Antibody substitutions at the TxnU1 interface

The starting design was an antibody Fv set against several strands and neighboring loops of TxnU1, a Streptomyces protein. Every structure and outcome here reflects a computer prediction, and none was measured in a lab.

Target: MPPAAAKESPPRGLPSPVGTWTARVRRPGGDSAGSFCFTAYGHALLTVGGVGAGRWSSLGPGDFLFRITEPLLDDRGACVGWVDIEQLASQRGGSFTSRGTSRVYDADGRLTRAVPVEIHATRVGS

Starting design: VH: QVQLQESGPGLVKPSQTLSLTCSFSGFSLSSRIQIVGWIRQPSGKGLEWLAHIKYDDDKKYNPSLKSRLTISKDTSKNQVSLKITSVTAADTAVYFCAHQNYVNPDFNYWGQGTLVTVSS VL: DIQMTQSTSSLSASVGDRVTITCRASQSIEKSLNWYQQKPGKAVKLLIYYASNLVSGVPSRFSGSGSGTDYTLTISSLQQEDFATYFCQQDFSLPYTFGQGTKLEIK

This is the structural model for those sequences.
Amino acid sequence: MPPAAAKESPPRGLPSPVGTWTARVRRPGGDSAGSFCFTAYGHALLTVGGVGAGRWSSLGPGDFLFRITEPLLDDRGACVGWVDIEQLASQRGGSFTSRGTSRVYDADGRLTRAVPVEIHATRVGS
Amino acid sequence: QVQLQESGPGLVKPSQTLSLTCSFSGFSLSSRIQIVGWIRQPSGKGLEWLAHIKYDDDKKYNPSLKSRLTISKDTSKNQVSLKITSVTAADTAVYFCAHQNYVNPDFNYWGQGTLVTVSS
Amino acid sequence: DIQMTQSTSSLSASVGDRVTITCRASQSIEKSLNWYQQKPGKAVKLLIYYASNLVSGVPSRFSGSGSGTDYTLTISSLQQEDFATYFCQQDFSLPYTFGQGTKLEIK
């Protein structure tokens, strides 16, 4: 049935984005601080500069893609929209850089803003 | 339901500091999506963005006014303040505060504006 | 700084006309373009954001279009209440900048 085993490569052991990262997030409207966590199980988590969750995957040695959905909440905690974050990243030692686009949607799913974003991150505890 | 109201001195002498206050209702700067900015309009001229402030005290300024601008907030009073030092006749304008919602349209709600005249 | 140019400072039209107001940026702003209406004695009103998104409650006769450096605001059938000055504004990069305005006069 599925030709699964022959098409899969072993996960790259080195380098790996798994761990916690502090980041400088660059946008045309200014820079901000961020923090990200990537798990060995493919989770991508935004923990500082917003709160969000999604997935990451390897694109080859040192290269990875991550996608995160960040809900946007009003003062009462109601969801009034979200941000879709998509980043192509290159890791080098204890740092990575990434580029991509963040897309802002209102609660009705209307695209309200698209922002180019560059991230420069350093591994926590390196 | 969002409302903003500017208050200011009306008349200021050259070289003095212009102080403006924006009082608002219908939102709070405790939420990360809410932003308050200042825009001015000299008589017969276009609009000029001056500064904005966010919930986490992140502040951005128009570099054309350099270090003359100071924006601050008092979240508990729903107020944002702007100071402009060393004023000249070029600072004579109607001053607006405006609300931005990061999710929805930029500068969606504006105050009515307050005229400030710099004159000796 | 990104300069925003509205080449027409004043435009005359009749009720019922189709009106187009143009705005040009000195560099690409990737649809980060807003349109405002200003009337004497009234608060400034946002009409269009992200080049083409109509603000809720704004009449459907208003529309926006454009990309890159060239943007337009269109009023498909001009009404008496549309007499105002219209400003474009970019929010692509700081400082945010406005066009000088186009005053729409109804004949």

Binder residues are marked VH or VL and numbered sequentially along each chain, and unmarked residues belong to the target. In CDR-H1, VH S31 hydrogen-bonded to D75, VH R32 formed a salt bridge with E70, and VH I33 rested on L72 and D74. In CDR-H3, VH Y102 and VH V103 covered a patch that included L72, V80 and V104. VL Y49 and CDR-L2 lay along R110 to A114, while VL L94 in CDR-L3 met G29. This design began as the current lead.

Trial 1. With VH F27→Y, the binder was predicted to underperform the current lead by a wide margin. The CDR-H1 phenylalanine had only grazed D75, and the tyrosine variant could not be placed reliably on the target. So slight a contact did not explain why an added hydroxyl cost so much.

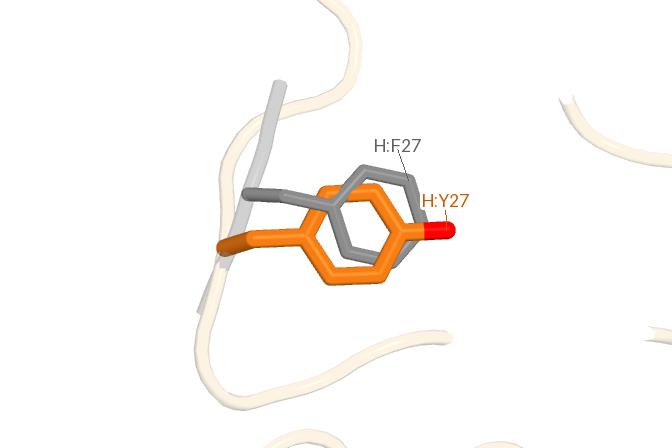
Close-up of VH F27→Y with the old side chain gray and the new one orange, while target residues, otherwise blue, are too distant to be drawn. Throughout, dashed lines are the polar contacts of just the one model drawn; some don't hold up in repeat predictions, and the text doesn't count them.

Trial 2. The VL Y49→D mutant was expected to bind less avidly than the current lead. This framework tyrosine had leaned on T112, and with aspartate no dependable binding arrangement emerged. A short, charged side chain probably could not replace the ring's broad packing surface.

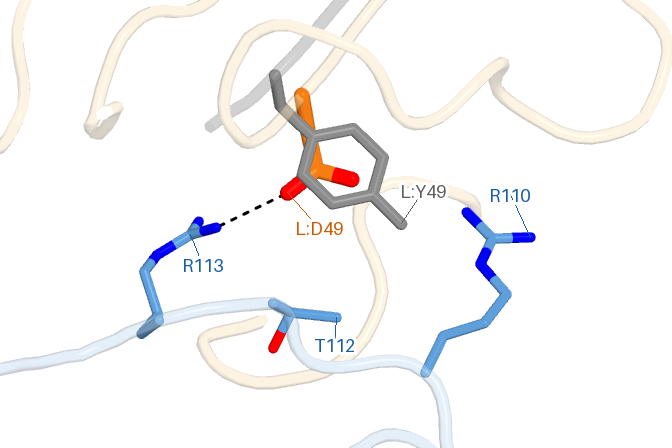
VL Y49→D beside target residues R110, T112 and R113.

Trial 3. The computed binding call for VH R32→L was a large loss. The CDR-H1 arginine had paired with E70 and hydrogen-bonded to the backbone of G49, whereas the variant's position on the target was uncertain. Leucine's side chain can do neither job, suggesting that a long, polar residue suited this spot.

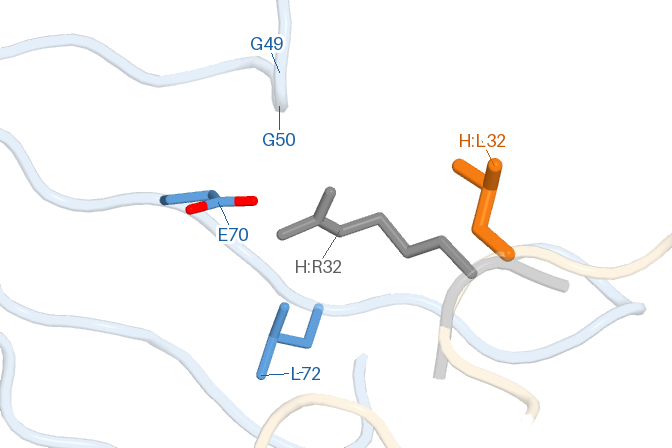
VH R32→L overlaid on the earlier design's pose, with target residues G49, G50, E70 and L72.

Trial 4. Carrying VL F92→L, the modelled binder underperformed the current lead. The CDR-L3 phenylalanine had just brushed P28 and G29, and the leucine version found no convincing placement. Those faint contacts left the cause unclear.

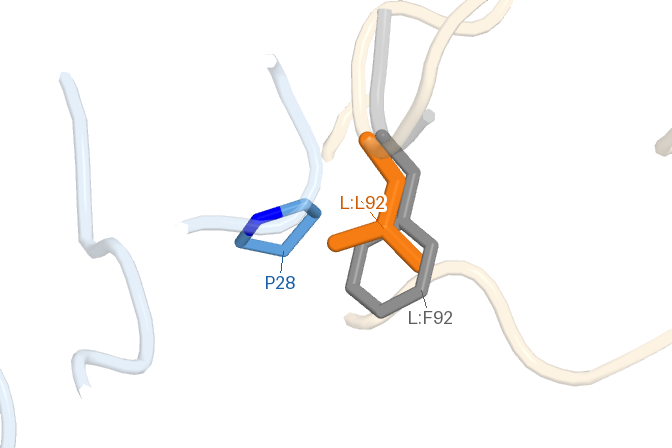
VL F92→L overlaid on the earlier design's pose, near target residue P28.

Trial 5. The VL Y50→F mutant was predicted to bind more avidly than the current lead, and it was carried forward. Both rings sat in CDR-L2 against L111, T112, R113 and A114, so the contacts alone did not explain the gain. One possibility is that phenylalanine kept the packing while avoiding the cost of drawing a hydroxyl out of water.

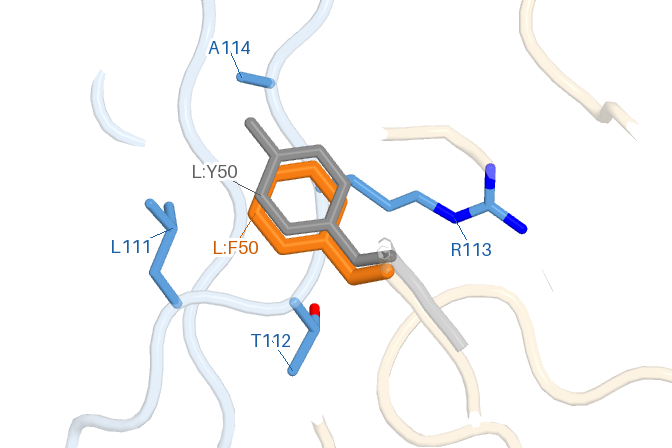
VL Y50→F with target residues L111, T112, R113 and A114.

Trial 6. For VH Y102→K, the binding prediction was a loss. The CDR-H3 tyrosine had packed against V104 and R113, whereas lysine lay on L72 and formed a salt bridge with E70. Meanwhile VH R32 lost its own bridge to E70, although VH S31 gained a hydrogen bond to D75 and VH I33 reached L73. The design seemed to have given up useful ring packing largely to exchange one charge partner for another.

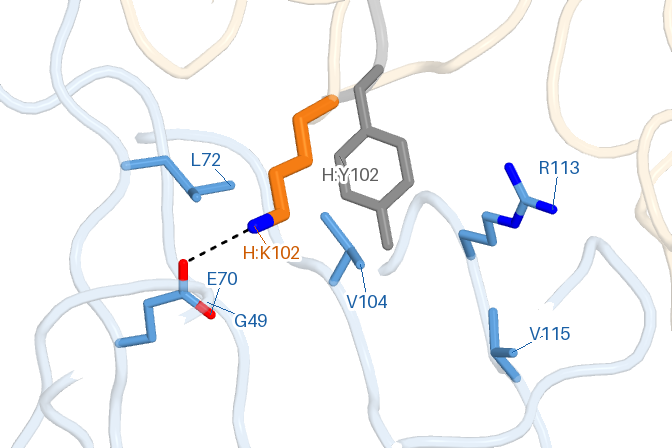
VH Y102→K among target residues including E70, L72, V104 and R113.

Trial 7. With VL F50→I, predicted binding fell far below that of the current lead. Phenylalanine had spanned L111 to A114, but the isoleucine variant had no well-defined fit. Since tyrosine and phenylalanine had both packed there, the site probably called for a flat aromatic face, with hydrophobicity alone being insufficient.

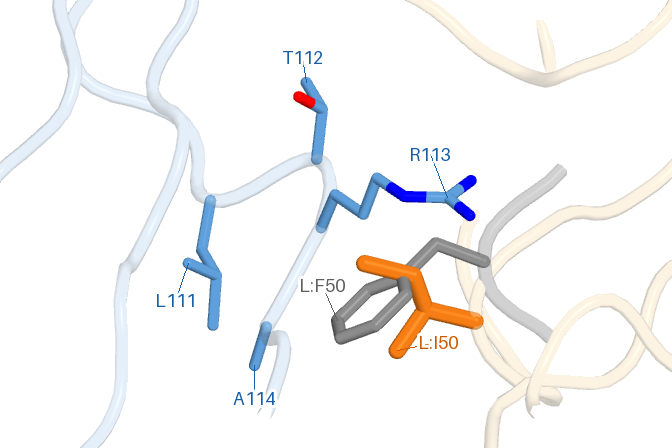
VL F50→I alongside target residues L111 to A114.

Trial 8. The VL F92→I mutant was expected to bind about as well as the current lead, and it was not kept. By now the phenylalanine rested against P28 and P116, while isoleucine only skimmed P28. That packing appeared dispensable here. The contacts did not reveal why leucine had fared worse, though it had been tried in an earlier design.

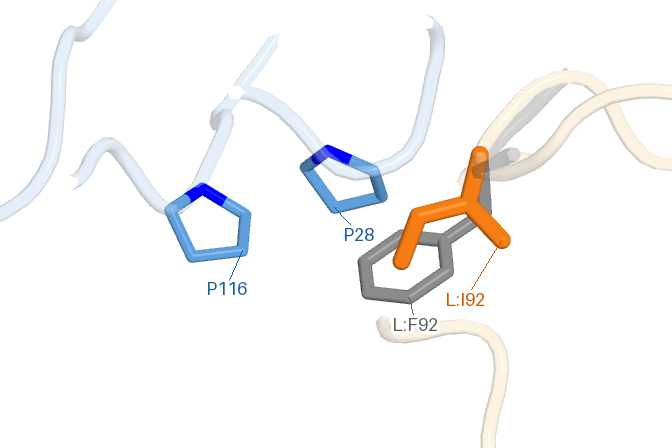
VL F92→I with target residues P28 and P116.

Trial 9. The computed binding call for VL E30→W was a gain, and the variant became the current lead. The CDR-L1 glutamate had made no lasting contact with the target, but tryptophan reached A114, V115 and P116. Its large ring likely helped by covering this nonpolar stretch, extending the interface from a previously idle position.

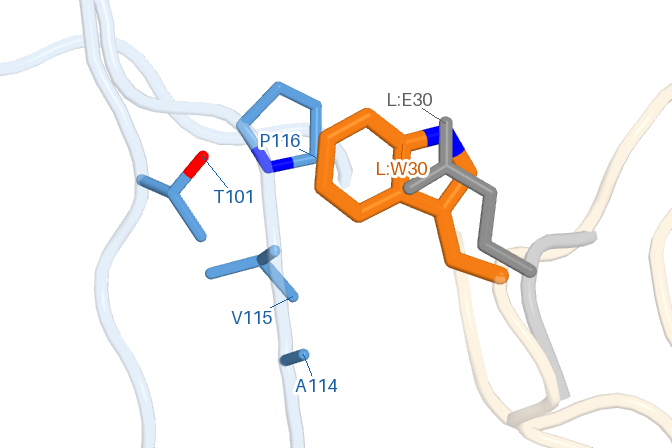
VL E30→W with target residues T101, A114, V115 and P116.

Trial 10. The binder bearing VH S31→K was predicted to underperform the current lead. Serine had nestled against D74 and D75, while lysine touched only D75 and formed no salt bridge. The VH R32 bridge to E70 also disappeared, as did the packing of VH I33 on D74 and VH Y102 on V104. A positive charge looked well matched to these aspartates, but the longer side chain may have unsettled the surrounding loops.

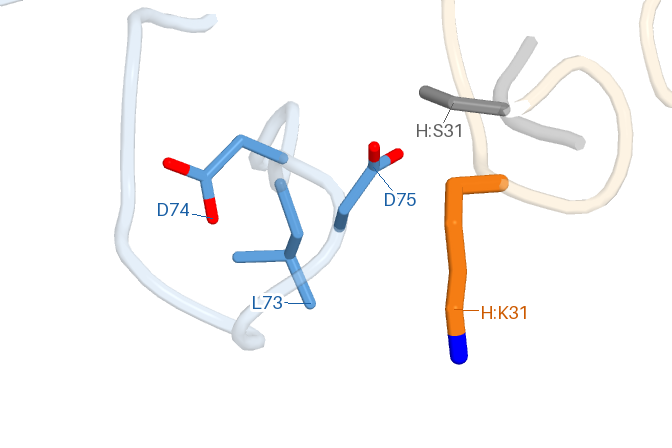
VH S31→K near target residues L73, D74 and D75.

Trial 11. The VL F92→Y mutant was expected to bind much as the current lead did, so phenylalanine stayed. Tyrosine preserved the packing against P28 and P116 and added V115. As with isoleucine, a change in how much this side chain touched made little apparent difference.

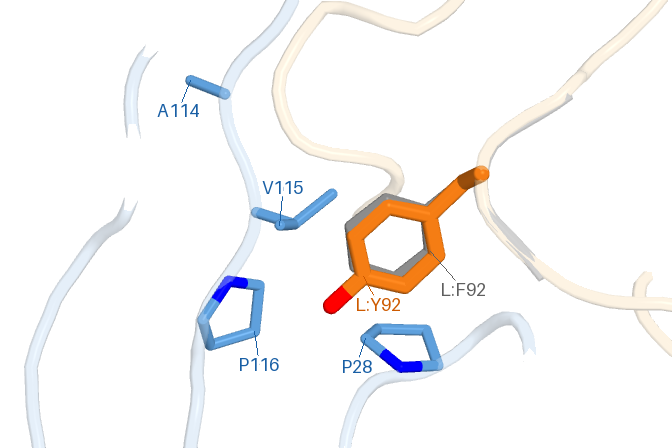
VL F92→Y with target residues P28, A114, V115 and P116.

Trial 12. The predicted effect of VH Y102→L on binding was a loss. Tyrosine had lain against V104 and R113, whereas leucine scarcely reached V104, and VH I33 lost contact with D74. Together with the lysine result, this suggested that the ring filled the space in a way neither aliphatic chain could.

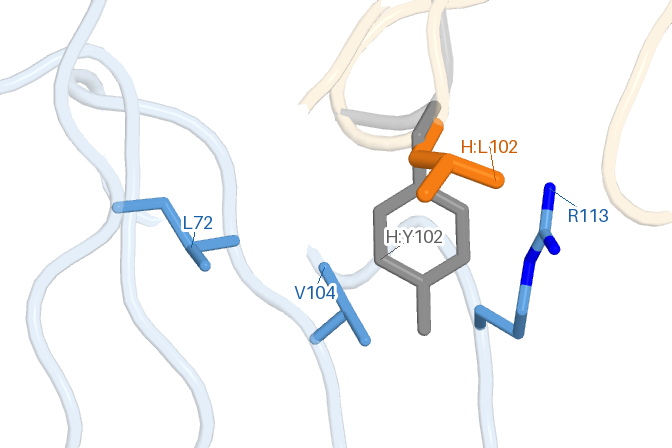
VH Y102→L with target residues L72, V104 and R113.

Trial 13. With VL S93→D, the modelled binder outperformed the current lead and replaced it. Serine in CDR-L3 had packed against P28, and aspartate kept that contact while adding a hydrogen bond to the backbone of G29. A carboxylate is a good partner for a backbone NH, and this one plausibly helped secure the two loops together.

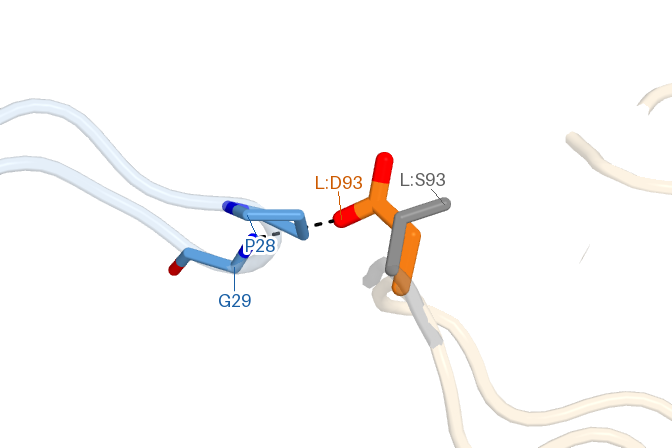
VL S93→D beside target residues P28 and G29.

Trial 14. The VL Y49→D mutant, now made in the updated design, was predicted to bind far less avidly than the current lead. Tyrosine had been hydrogen-bonding to R110 as well as resting on T112, but aspartate held no consistent contact. VH Y102 also parted from V104, and VL F50 from A114. Despite the nearby arginine, aspartate had lost in both backgrounds, probably because it lacked the reach and bulk of tyrosine.

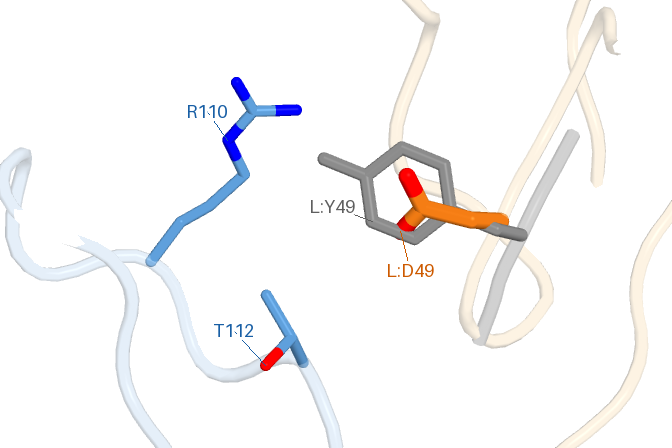
VL Y49→D with target residues R110 and T112.

Trial 15. The computed binding call for VH I33→F was a gain, and the substitution was retained. In the current lead, isoleucine had packed only against V80, whereas phenylalanine covered L72, L73 and V80. VH R32 gave up its salt bridge with E70 but gained hydrogen bonds to the L73 backbone and, through its own backbone, to D75. VH P105 settled onto T112, and VH S30 lost a hydrogen bond to D75. Fuller hydrophobic packing and the rearranged bonds seemed to outweigh the losses.

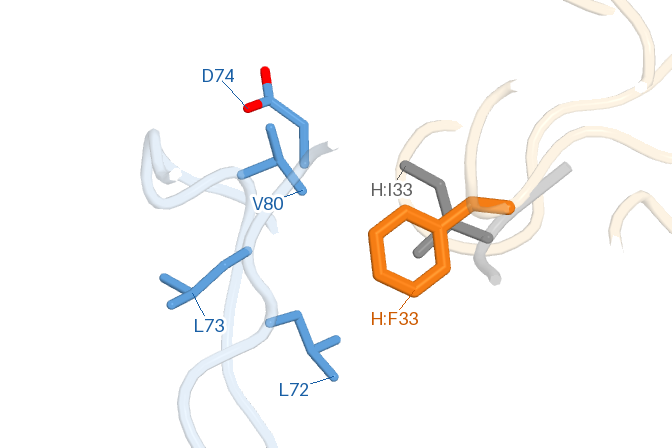
VH I33→F with target residues L72, L73, D74 and V80.

Trial 16. With VH S30→N, the binder was predicted to perform like the current lead, which stayed in place. Serine and asparagine each made only glancing contact with D75. Exchanging small polar residues at this edge of CDR-H1 appeared to matter little.

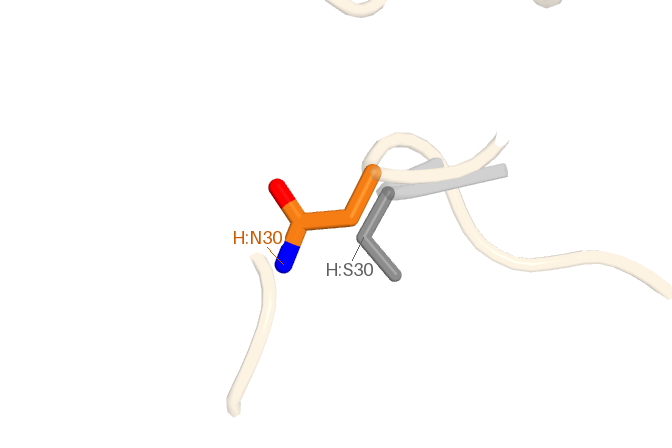
Close-up of VH S30→N, with no target residue near enough to be drawn.

The best design overall combined VL Y50→F/VL E30→W/VL S93→D/VH I33→F. It was predicted to bind far better than the starting design, and its interface was modelled with confidence.

Final design: VH: QVQLQESGPGLVKPSQTLSLTCSFSGFSLSSRFQIVGWIRQPSGKGLEWLAHIKYDDDKKYNPSLKSRLTISKDTSKNQVSLKITSVTAADTAVYFCAHQNYVNPDFNYWGQGTLVTVSS VL: DIQMTQSTSSLSASVGDRVTITCRASQSIWKSLNWYQQKPGKAVKLLIYFASNLVSGVPSRFSGSGSGTDYTLTISSLQQEDFATYFCQQDFDLPYTFGQGTKLEIK

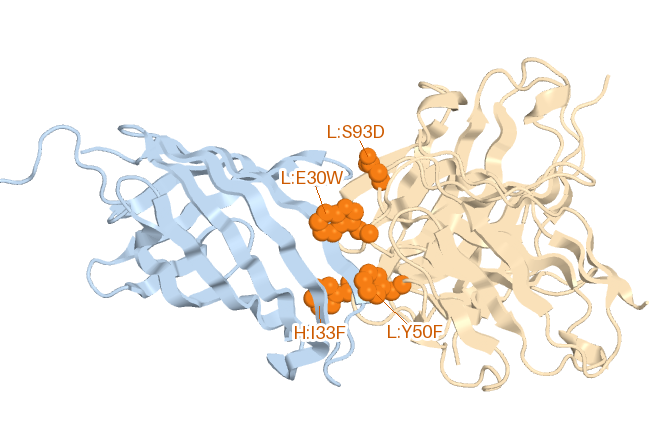
The whole final complex, with the target pale blue, the binder pale orange and the side chains that differ from the start as orange spheres.

Against this surface of TxnU1, the predictions favored aromatic rings laid over the strands. Phenylalanine at VH 33 covered L72, L73 and V80, with VH V103 sharing the patch. Phenylalanine at VL 50 lay along L111 to A114, and tryptophan at VL 30 extended the coverage to T101, V115 and P116. Tyrosine was worth keeping at VL 49, against R110 and T112, and at VH 102, against R113.

Around those rings, the predictions favored polar side chains that reached the target's backbone: aspartate at VL 93 for G29 and arginine at VH 32 for L73. The arginine's original salt bridge with E70 proved expendable. VL D91 paired with R113 and VL N53 bonded to the L111 backbone, though neither position was varied.

The substitutions to avoid were those replacing the rings at VL 49, VL 50 or VH 102 with charged or aliphatic residues, along with leucine at VH 32, lysine at VH 31 and tyrosine at VH 27. VH 30 tolerated asparagine, and VL 92 accepted isoleucine or tyrosine but not leucine. Overall, predicted binding gained more from fitting the surface than from placing a charge near its opposite.